# Minibinder variants against a bacterial DUF2442 domain-containing protein

Target, a DUF2442 domain-containing protein: MMIPRIQSAIPEEDHFLVVLFSNGERKRYDINRLTKSEMFFPLKNPAFFKNVSVESGGYAVSWNSEIDISEYELWEHGEKMP

Starting binder: MRAQLRDYRIRIRAAVAAEGIYLPELEFARFIGSVLRLAAERGVGDEDFTAFAQRRVAEYRASQQ

Predicted starting complex, target first:
Amino acid sequence: MMIPRIQSAIPEEDHFLVVLFSNGERKRYDINRLTKSEMFFPLKNPAFFKNVSVESGGYAVSWNSEIDISEYELWEHGEKMP
Amino acid sequence: MRAQLRDYRIRIRAAVAAEGIYLPELEFARFIGSVLRLAAERGVGDEDFTAFAQRRVAEYRASQQ
């Protein structure tokens, strides 16, 4: 099954991303699903979390060269928005 | 340096998506790390990296069948 690409990702509060996908769907993703892992601990800092960008091609969002989250994670584990 | 690493990660993620491989996010991270380590070990340069990554991903997909 094809996963749509990421078009935009807007941080809300301290740990949610509102993600718009290429098929027009919007999902709200809770990054705390991942911040239990040491790899993602920096995202617990709200100022760092807010500096998110969509990578070229829409395959991931990233905060630096080492911390990114795939379109699959955002699509599969995001909550559909009305 | 760090911009190049980000670019290499993008190329790996694009190759994974093109093969229809979907993994839990921590497994993606381990796979990406393994590709980067092997590329460094073999001295794979920027001009060869995309083909290298695509080959690693295709081998991964074949192992799942």
């Amino acid at each position: 099954m094809m996963i749509p690409r990421i078009q935009s990702a807007i941080p809300e509060e301290d740990h949610f991303l509102v993600v718009l996908f290429s098929n027009g769907e919007r999902k709200r993703y809770d990054i705390n699903r991942l911040t239990k892992s040491e790899m993602f601990f920096p995202l617990k800092n709200p100022a760092f979390f807010k500096n998110v960008s969509v990578e070229s091609g829409g395959y991931a969002v990233s905060w630096n060269s080492e911390i990114d989250i795939s379109e699959y994670e955002l699509w599969e584990h995001g909550e559909k928005m009305p | 340096m760090r911009a190049q690493l980000r670019d290499y990660r993008i190329r790996i993620r694009a190759a994974v998506a093109a093969e229809g491989i979907y993994l839990p996010e921590l497994e993606f991270a381990r796979f990406i790390g393994s590709v980067l380590r092997l590329a460094a070990e073999r001295g794979v340069g920027d001009e060869d990296f995309t083909a290298f990554a695509q080959r690693r991903v295709a081998e991964y997909r074949a192992s799942q069948q």

All structures and binding effects described here are computed predictions, not measurements.

Candidate 1. Tyrosine is modeled in place of Leu5, in the binder's first helix, and it appears to impair binding. Neither this variant nor the starting design can be placed reliably on the target, so contacts cannot explain the difference. The starting design remains the baseline, the best design so far.

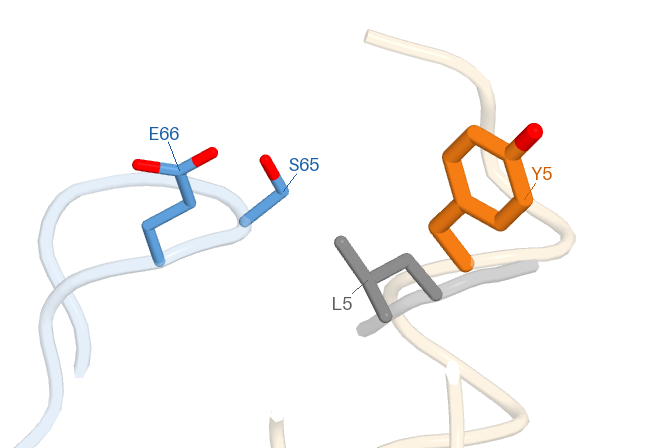
Tyrosine (orange) in place of binder Leu5 (gray), with target Ser65 and Glu66 (blue). Only one of the repeated predictions is pictured each time, with dashes for its possible hydrogen bonds; the text follows the consensus of the predictions, so the two can differ.

Candidate 2. Histidine in place of Glu25, in the binder's second helix, is worth a look because it is predicted to weaken binding. The substitution removes a negative charge, but the binding mode is uncertain before and after, which leaves the cause open. Glu25 stays.

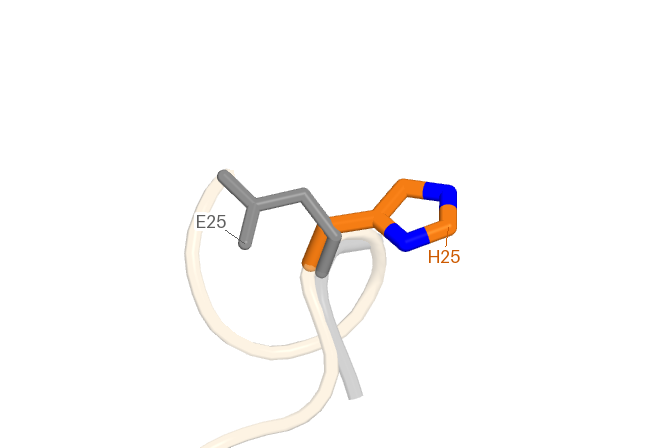
Histidine in place of binder Glu25, with the old binder laid onto the new pose.

Candidate 3. Binding is assessed for tryptophan in place of Leu23, in a binder loop, and the variant is predicted to bind about as strongly as the baseline. The binder still has no well-defined position on the target, and the larger side chain is not adopted.

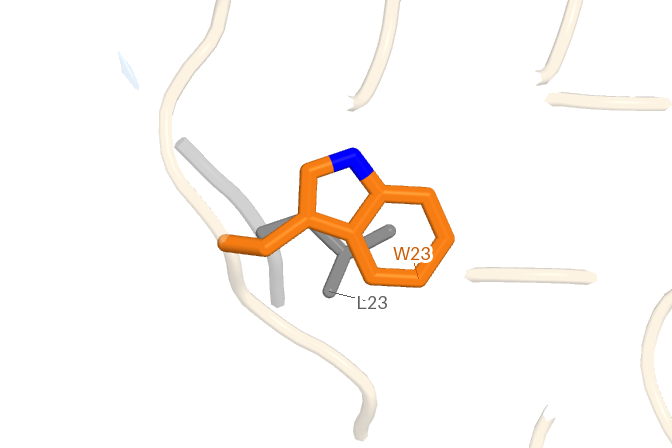
Tryptophan in place of binder Leu23, with no target residue near enough to show.

Candidate 4. The modeled substitution is histidine in place of Arg2, near the binder's N-terminus, and it appears to leave binding unaffected. His2 rests against target Ser65, whereas the baseline has no dependable placement. That contact brings no evident benefit, so the baseline stands.

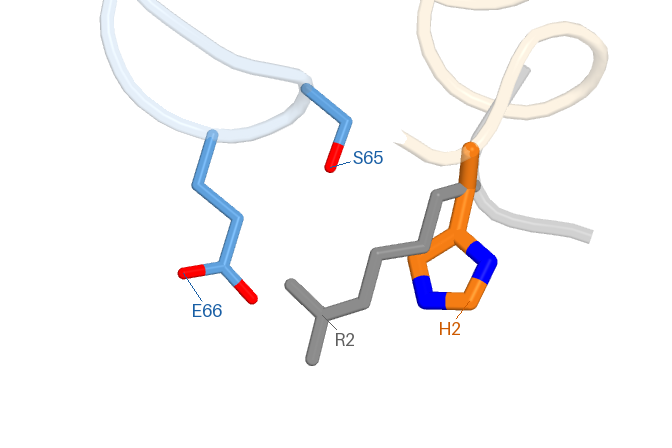
Histidine in place of binder Arg2, with target Ser65 and Glu66.

Candidate 5. Glutamine in place of Ala29, in the second helix, merits a look because it greatly improves predicted binding. The binder, previously hard to place, now sets Gln29 against target Met39 and Phe40, with hydrogen bonds to both the backbone and the side chain of target Asp68. Glutamine probably anchors the helix by pairing enough length to reach the hydrophobic residues with an amide suited to the polar groups beside them. This variant becomes the baseline.

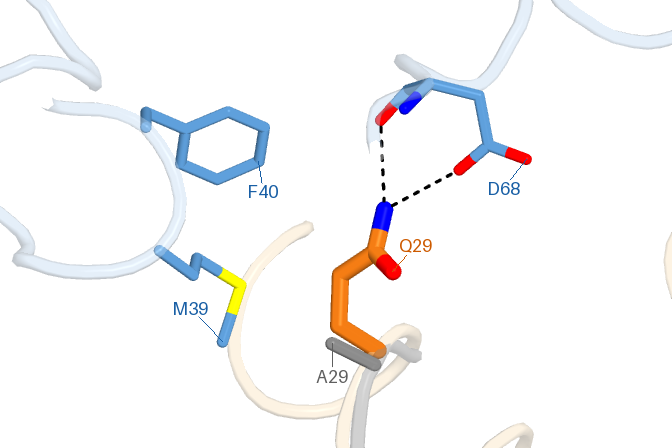
Glutamine in place of binder Ala29, with target Met39, Phe40 and Asp68.

Candidate 6. With leucine in place of Arg13, in the first helix, the variant is predicted to bind far less strongly than the baseline. Arg13 forms a salt bridge with target Asp68 and lies against target Tyr59, Ala60 and Ser70, while the shorter, uncharged leucine only grazes all four. Binder Arg2 gains contact with target Ser65, but binder Tyr22 loses its hydrogen bond to the target Ile3 backbone, and binder Gln29 comes away from target Phe40. Arginine's reach and charge seem to help seat the wider interface, and it is retained.

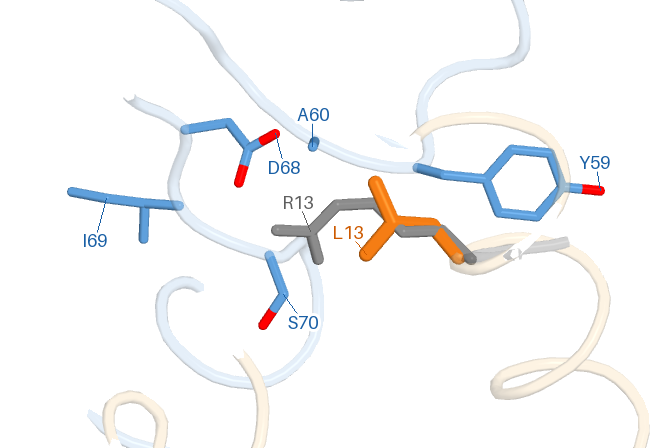
Leucine in place of binder Arg13, with target Tyr59, Ala60, Asp68 and Ser70.

Candidate 7. What is modeled here is leucine in place of Phe28, in the second helix, and it appears to enhance binding. Phenylalanine presses against target Ser70, which leucine hardly reaches, so added contact does not explain the gain. The smaller side chain may let its neighbors settle more comfortably. Leu28 is carried forward.

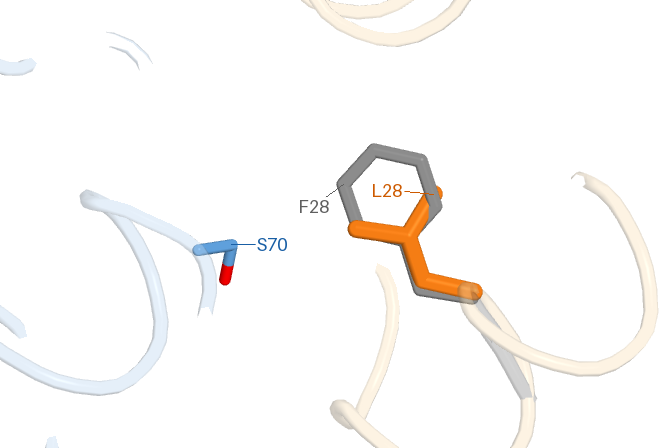
Leucine in place of binder Phe28, with target Ser70.

Candidate 8. Isoleucine in place of Leu5, phenylalanine in place of Leu28 and valine in place of Gln29 are of interest because together they sharply impair predicted binding. Ile5 keeps little of leucine's contact with target Ser65, and Phe28 again meets target Ser70. Val29 holds on to target Met39 but loses target Phe40 and both hydrogen bonds to target Asp68. The missing amide is a plausible cause, though its share is not isolated. None of the three is kept.

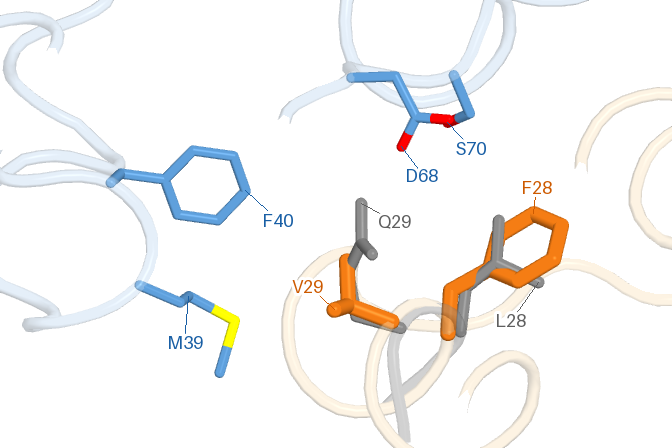
Valine in place of binder Gln29 and phenylalanine in place of Leu28, with target Met39, Phe40, Asp68 and Ser70.

Candidate 9. Serine is assessed in place of Arg2, and the variant is expected to bind about as strongly as the baseline. Either residue only brushes target Ser65, suggesting that this position needs neither length nor charge. The baseline is unchanged.

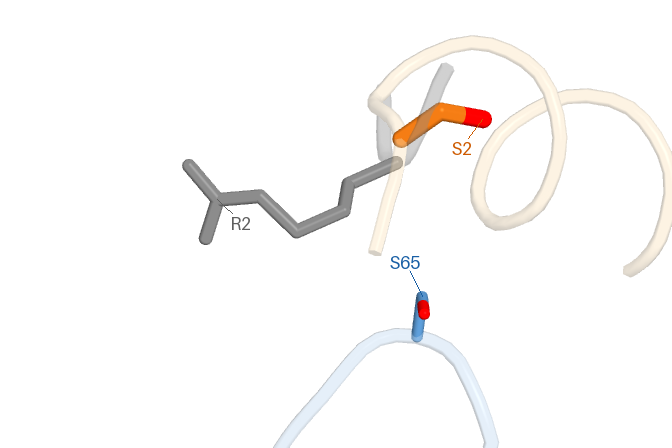
Serine in place of binder Arg2, with target Ser65.

Candidate 10. Proline in place of Asp46, serine in place of Thr50 and glutamate in place of Ala51 are modeled together, and they appear to leave binding unaffected. All three lie in the binder's third helix and make no lasting contact with the target before or after. They are not adopted.

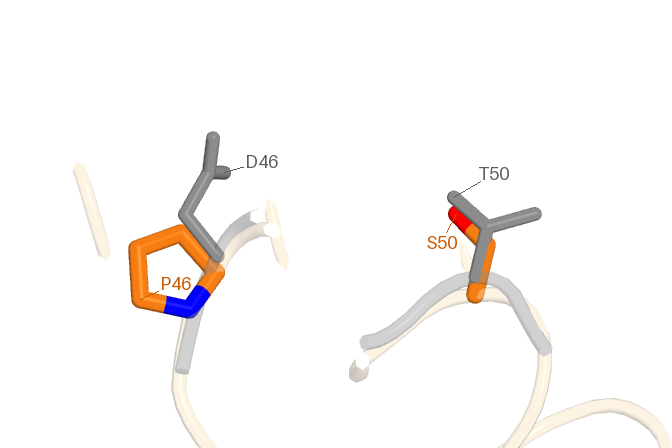
Proline in place of binder Asp46 and serine in place of Thr50.

Candidate 11. Serine in place of Arg2, isoleucine in place of Ala14 and arginine in place of Ala17 are worth a look because together they improve predicted binding. In the first helix, Ile14 and Arg17 meet target Tyr59 as the alanines did, and binder Arg13 picks up contact with it too. Arg17 also reaches target Glu71 and forms a salt bridge, while Ser2 only skims target Ser65. Since serine alone makes little difference, the gain probably comes from position 14, position 17 or both. All three substitutions enter the baseline.

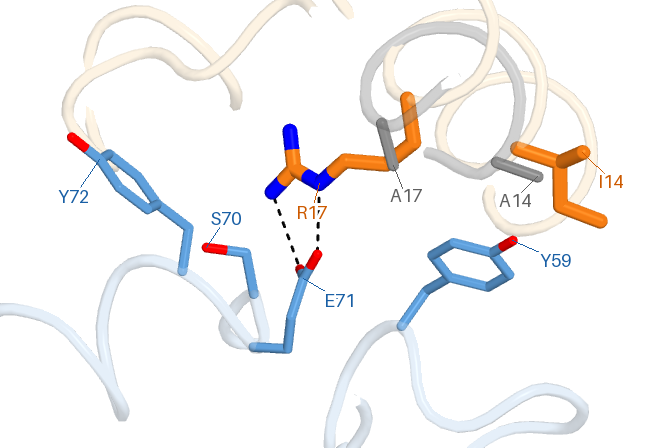
Arginine in place of binder Ala17 and isoleucine in place of Ala14, with target Tyr59 and Glu71.

Candidate 12. With histidine in place of Arg6 and lysine in place of both Arg9 and Arg17, all in the first helix, predicted binding is far weaker than the baseline's. His6 trades a salt bridge with target Glu55 for a hydrogen bond and loses target Ser62, Asn64 and Ser65. Lys9 keeps the bridge to target Asp68 and adds a hydrogen bond to the target Ser65 backbone. Lys17 keeps the bridge to target Glu71 but approaches the like charge of target Arg5. The thinner network at position 6 and this repulsion may both contribute, and the arginines stay.

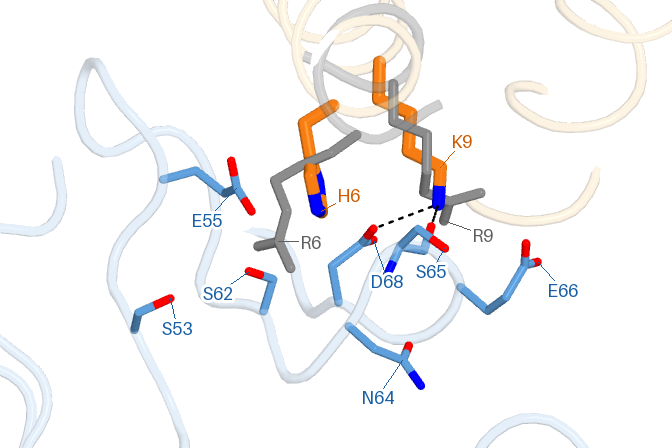
Histidine in place of binder Arg6 and lysine in place of Arg9, with target Glu55, Ser62, Ser65 and Asp68.

Candidate 13. The model here has serine in place of Leu5, valine in place of Tyr22 and alanine in place of Gln29, and binding appears severely impaired. Ser5 scarcely reaches target Ser65. In the loop, Val22 retains target Tyr72 but loses target Met1 and Ile3, while Ala29 retains only target Met39. Binder Arg13 and Arg17 also leave target Tyr59. Shortening three interface side chains at once probably removes too much contact, and the set is dropped.

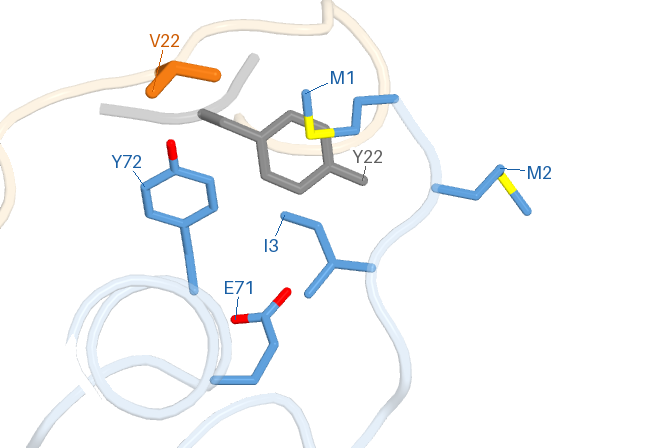
Valine in place of binder Tyr22, with target Met1, Ile3 and Tyr72.

Candidate 14. Threonine in place of both Arg6 and Ile10, with valine in place of Tyr22, deserves a look because it lowers predicted binding. Thr6 touches target Glu55 but lacks arginine's salt bridge to it and hydrogen bond to target Ser62. Thr10 makes only glancing contact where isoleucine lay against target Glu55, and Val22 again loses target Met1 and Ile3. Any of these losses could matter, and the baseline stands.

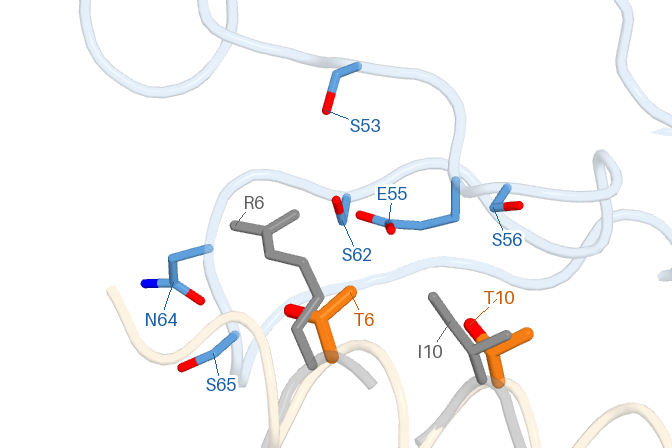
Threonine in place of binder Arg6 and Ile10, with target Glu55, Ser56 and Ser62.

Candidate 15. Binding is assessed for threonine in place of binder Met1, phenylalanine in place of Arg13 and tryptophan in place of Arg17, and it is predicted to be far weaker. The binder takes a different pose, in which none of the new residues steadily touches the target. These positions lose their contacts with target Ser65, Glu66 and Tyr59, among others, and their salt bridges to target Asp68 and Glu71. Aromatic rings seem poor replacements beside those acids, although no substitution is isolated and none is kept.

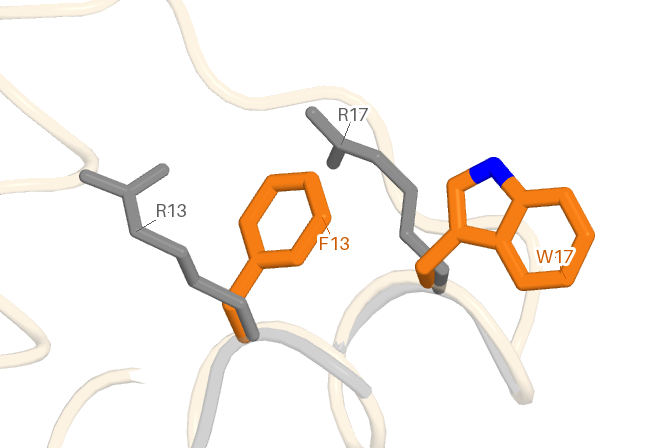
Phenylalanine in place of binder Arg13 and tryptophan in place of Arg17, with the old binder laid onto the new pose.

Candidate 16. Lysine in place of Arg13, histidine in place of Arg17 and valine in place of Leu23 are modeled, and they appear to impair binding greatly. Lys13 bridges target Glu55 and Asp68 but gives up target Tyr59 and Ser70, while binder Arg6 loses its own bridge to target Glu55. His17 offers target Glu71 a hydrogen bond instead of a salt bridge, and position 23 remains marginal. Positive charge at position 13 thus seems insufficient to preserve the network, and the baseline is retained.

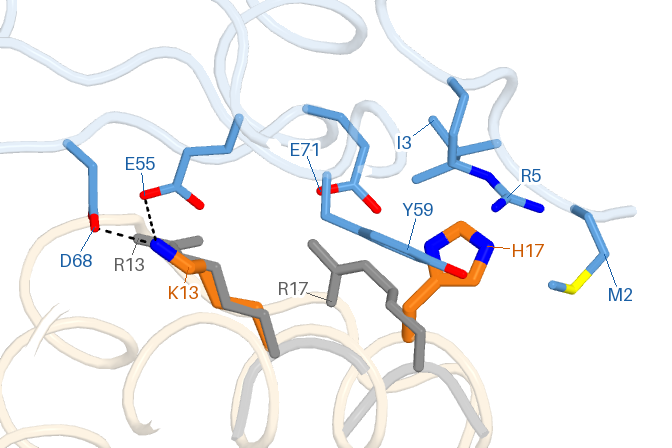
Histidine in place of binder Arg17 and lysine in place of Arg13, with target Glu55, Tyr59, Asp68 and Glu71.

Candidate 17. Tryptophan in place of Leu23 is worth another look on the current baseline, where it does not appreciably move predicted binding. Both side chains only graze target Tyr72, so the extra bulk apparently finds nothing to grip. Leu23 stays.

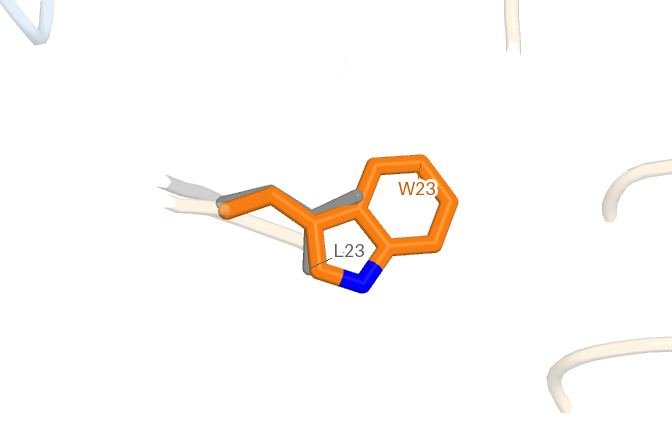
Tryptophan in place of binder Leu23, with no target residue near enough to show.

Candidate 18. With glutamate in place of Arg6, isoleucine in place of Arg9 and methionine in place of Arg13, the variant is predicted to bind about as strongly as the baseline. The salt bridges to target Glu55 and Asp68 vanish, and the replacements make no stable target contact, so these contacts do not explain the outcome. Because the binder adopts a different pose, the result says little about the arginines' value in the original one. The set is not adopted.

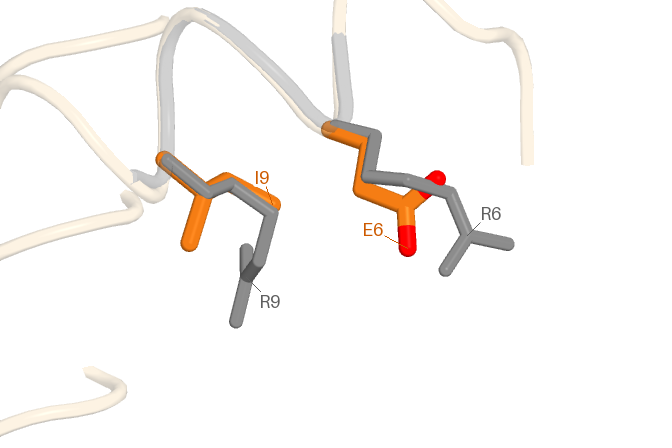
Glutamate in place of binder Arg6 and isoleucine in place of Arg9, with the old binder laid onto the new pose.

Candidate 19. Leucine is modeled in place of Arg9, and it appears to weaken binding greatly. The salt bridge to target Asp68 disappears, and leucine finds no steady partner. The pose shifts, taking binder Leu5 off target Ser65 and binder Arg6 off target Asn64 and Ser65. In the baseline pose, Arg9 probably holds this end of the helix in place, and it is retained.

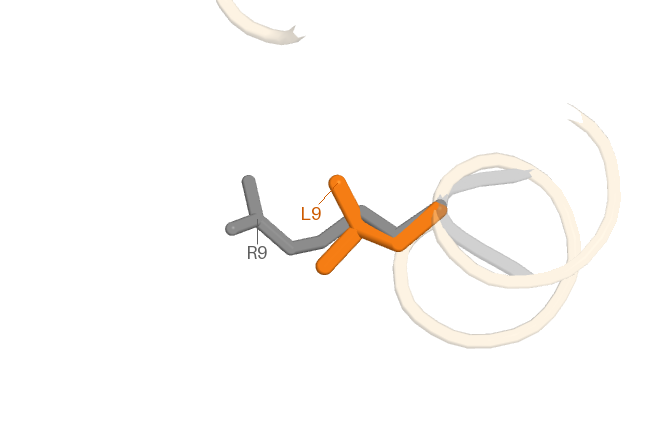
Leucine in place of binder Arg9, with the old binder laid onto the new pose.

The best design overall is candidate 11: MSAQLRDYRIRIRIAVRAEGIYLPELELQRFIGSVLRLAAERGVGDEDFTAFAQRRVAEYRASQQ

It differs from the starting binder by Ser2, Ile14, Arg17, Leu28 and Gln29. It is predicted to bind far better, through a confidently modeled interface.

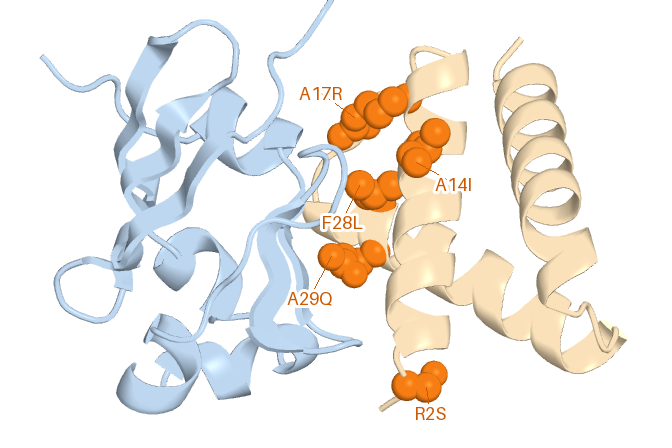
The final complex, with the target pale blue, the binder pale orange and side chains that differ from the start as orange spheres.

## What the target wants from a binder

The predictions favor a first helix that presents arginines to the target's acids: binder Arg6 to target Glu55, Arg9 and Arg13 to target Asp68, and Arg17 to target Glu71. Arginine probably suits these sites because it combines charge, hydrogen bonding and a long surface for packing. Hydrophobic residues fill in around them, with binder Met1 and Leu5 on target Ser65, Ile10 on target Glu55, and Ile14 on target Tyr59.

In the second helix, they favor glutamine at position 29, which hydrogen bonds to target Asp68 and joins binder Leu26 against target Met39 and Phe40. Leucine is preferred to phenylalanine at position 28. Binder Glu25 hydrogen bonds to target Ser70, despite lying near target Asp68 and Glu73. In the loop, the large ring of binder Tyr22 spans target Met1, Ile3 and Tyr72.

The predictions argue against leucine at binder positions 9 and 13, and against combinations that shrink Tyr22 or Gln29. Replacing the interface arginines is generally unfavorable, and the one tolerated set comes with a different pose. Binder positions 2, 23, 46, 50 and 51 accept the substitutions tried apart from the main interface residues, with no predicted gain.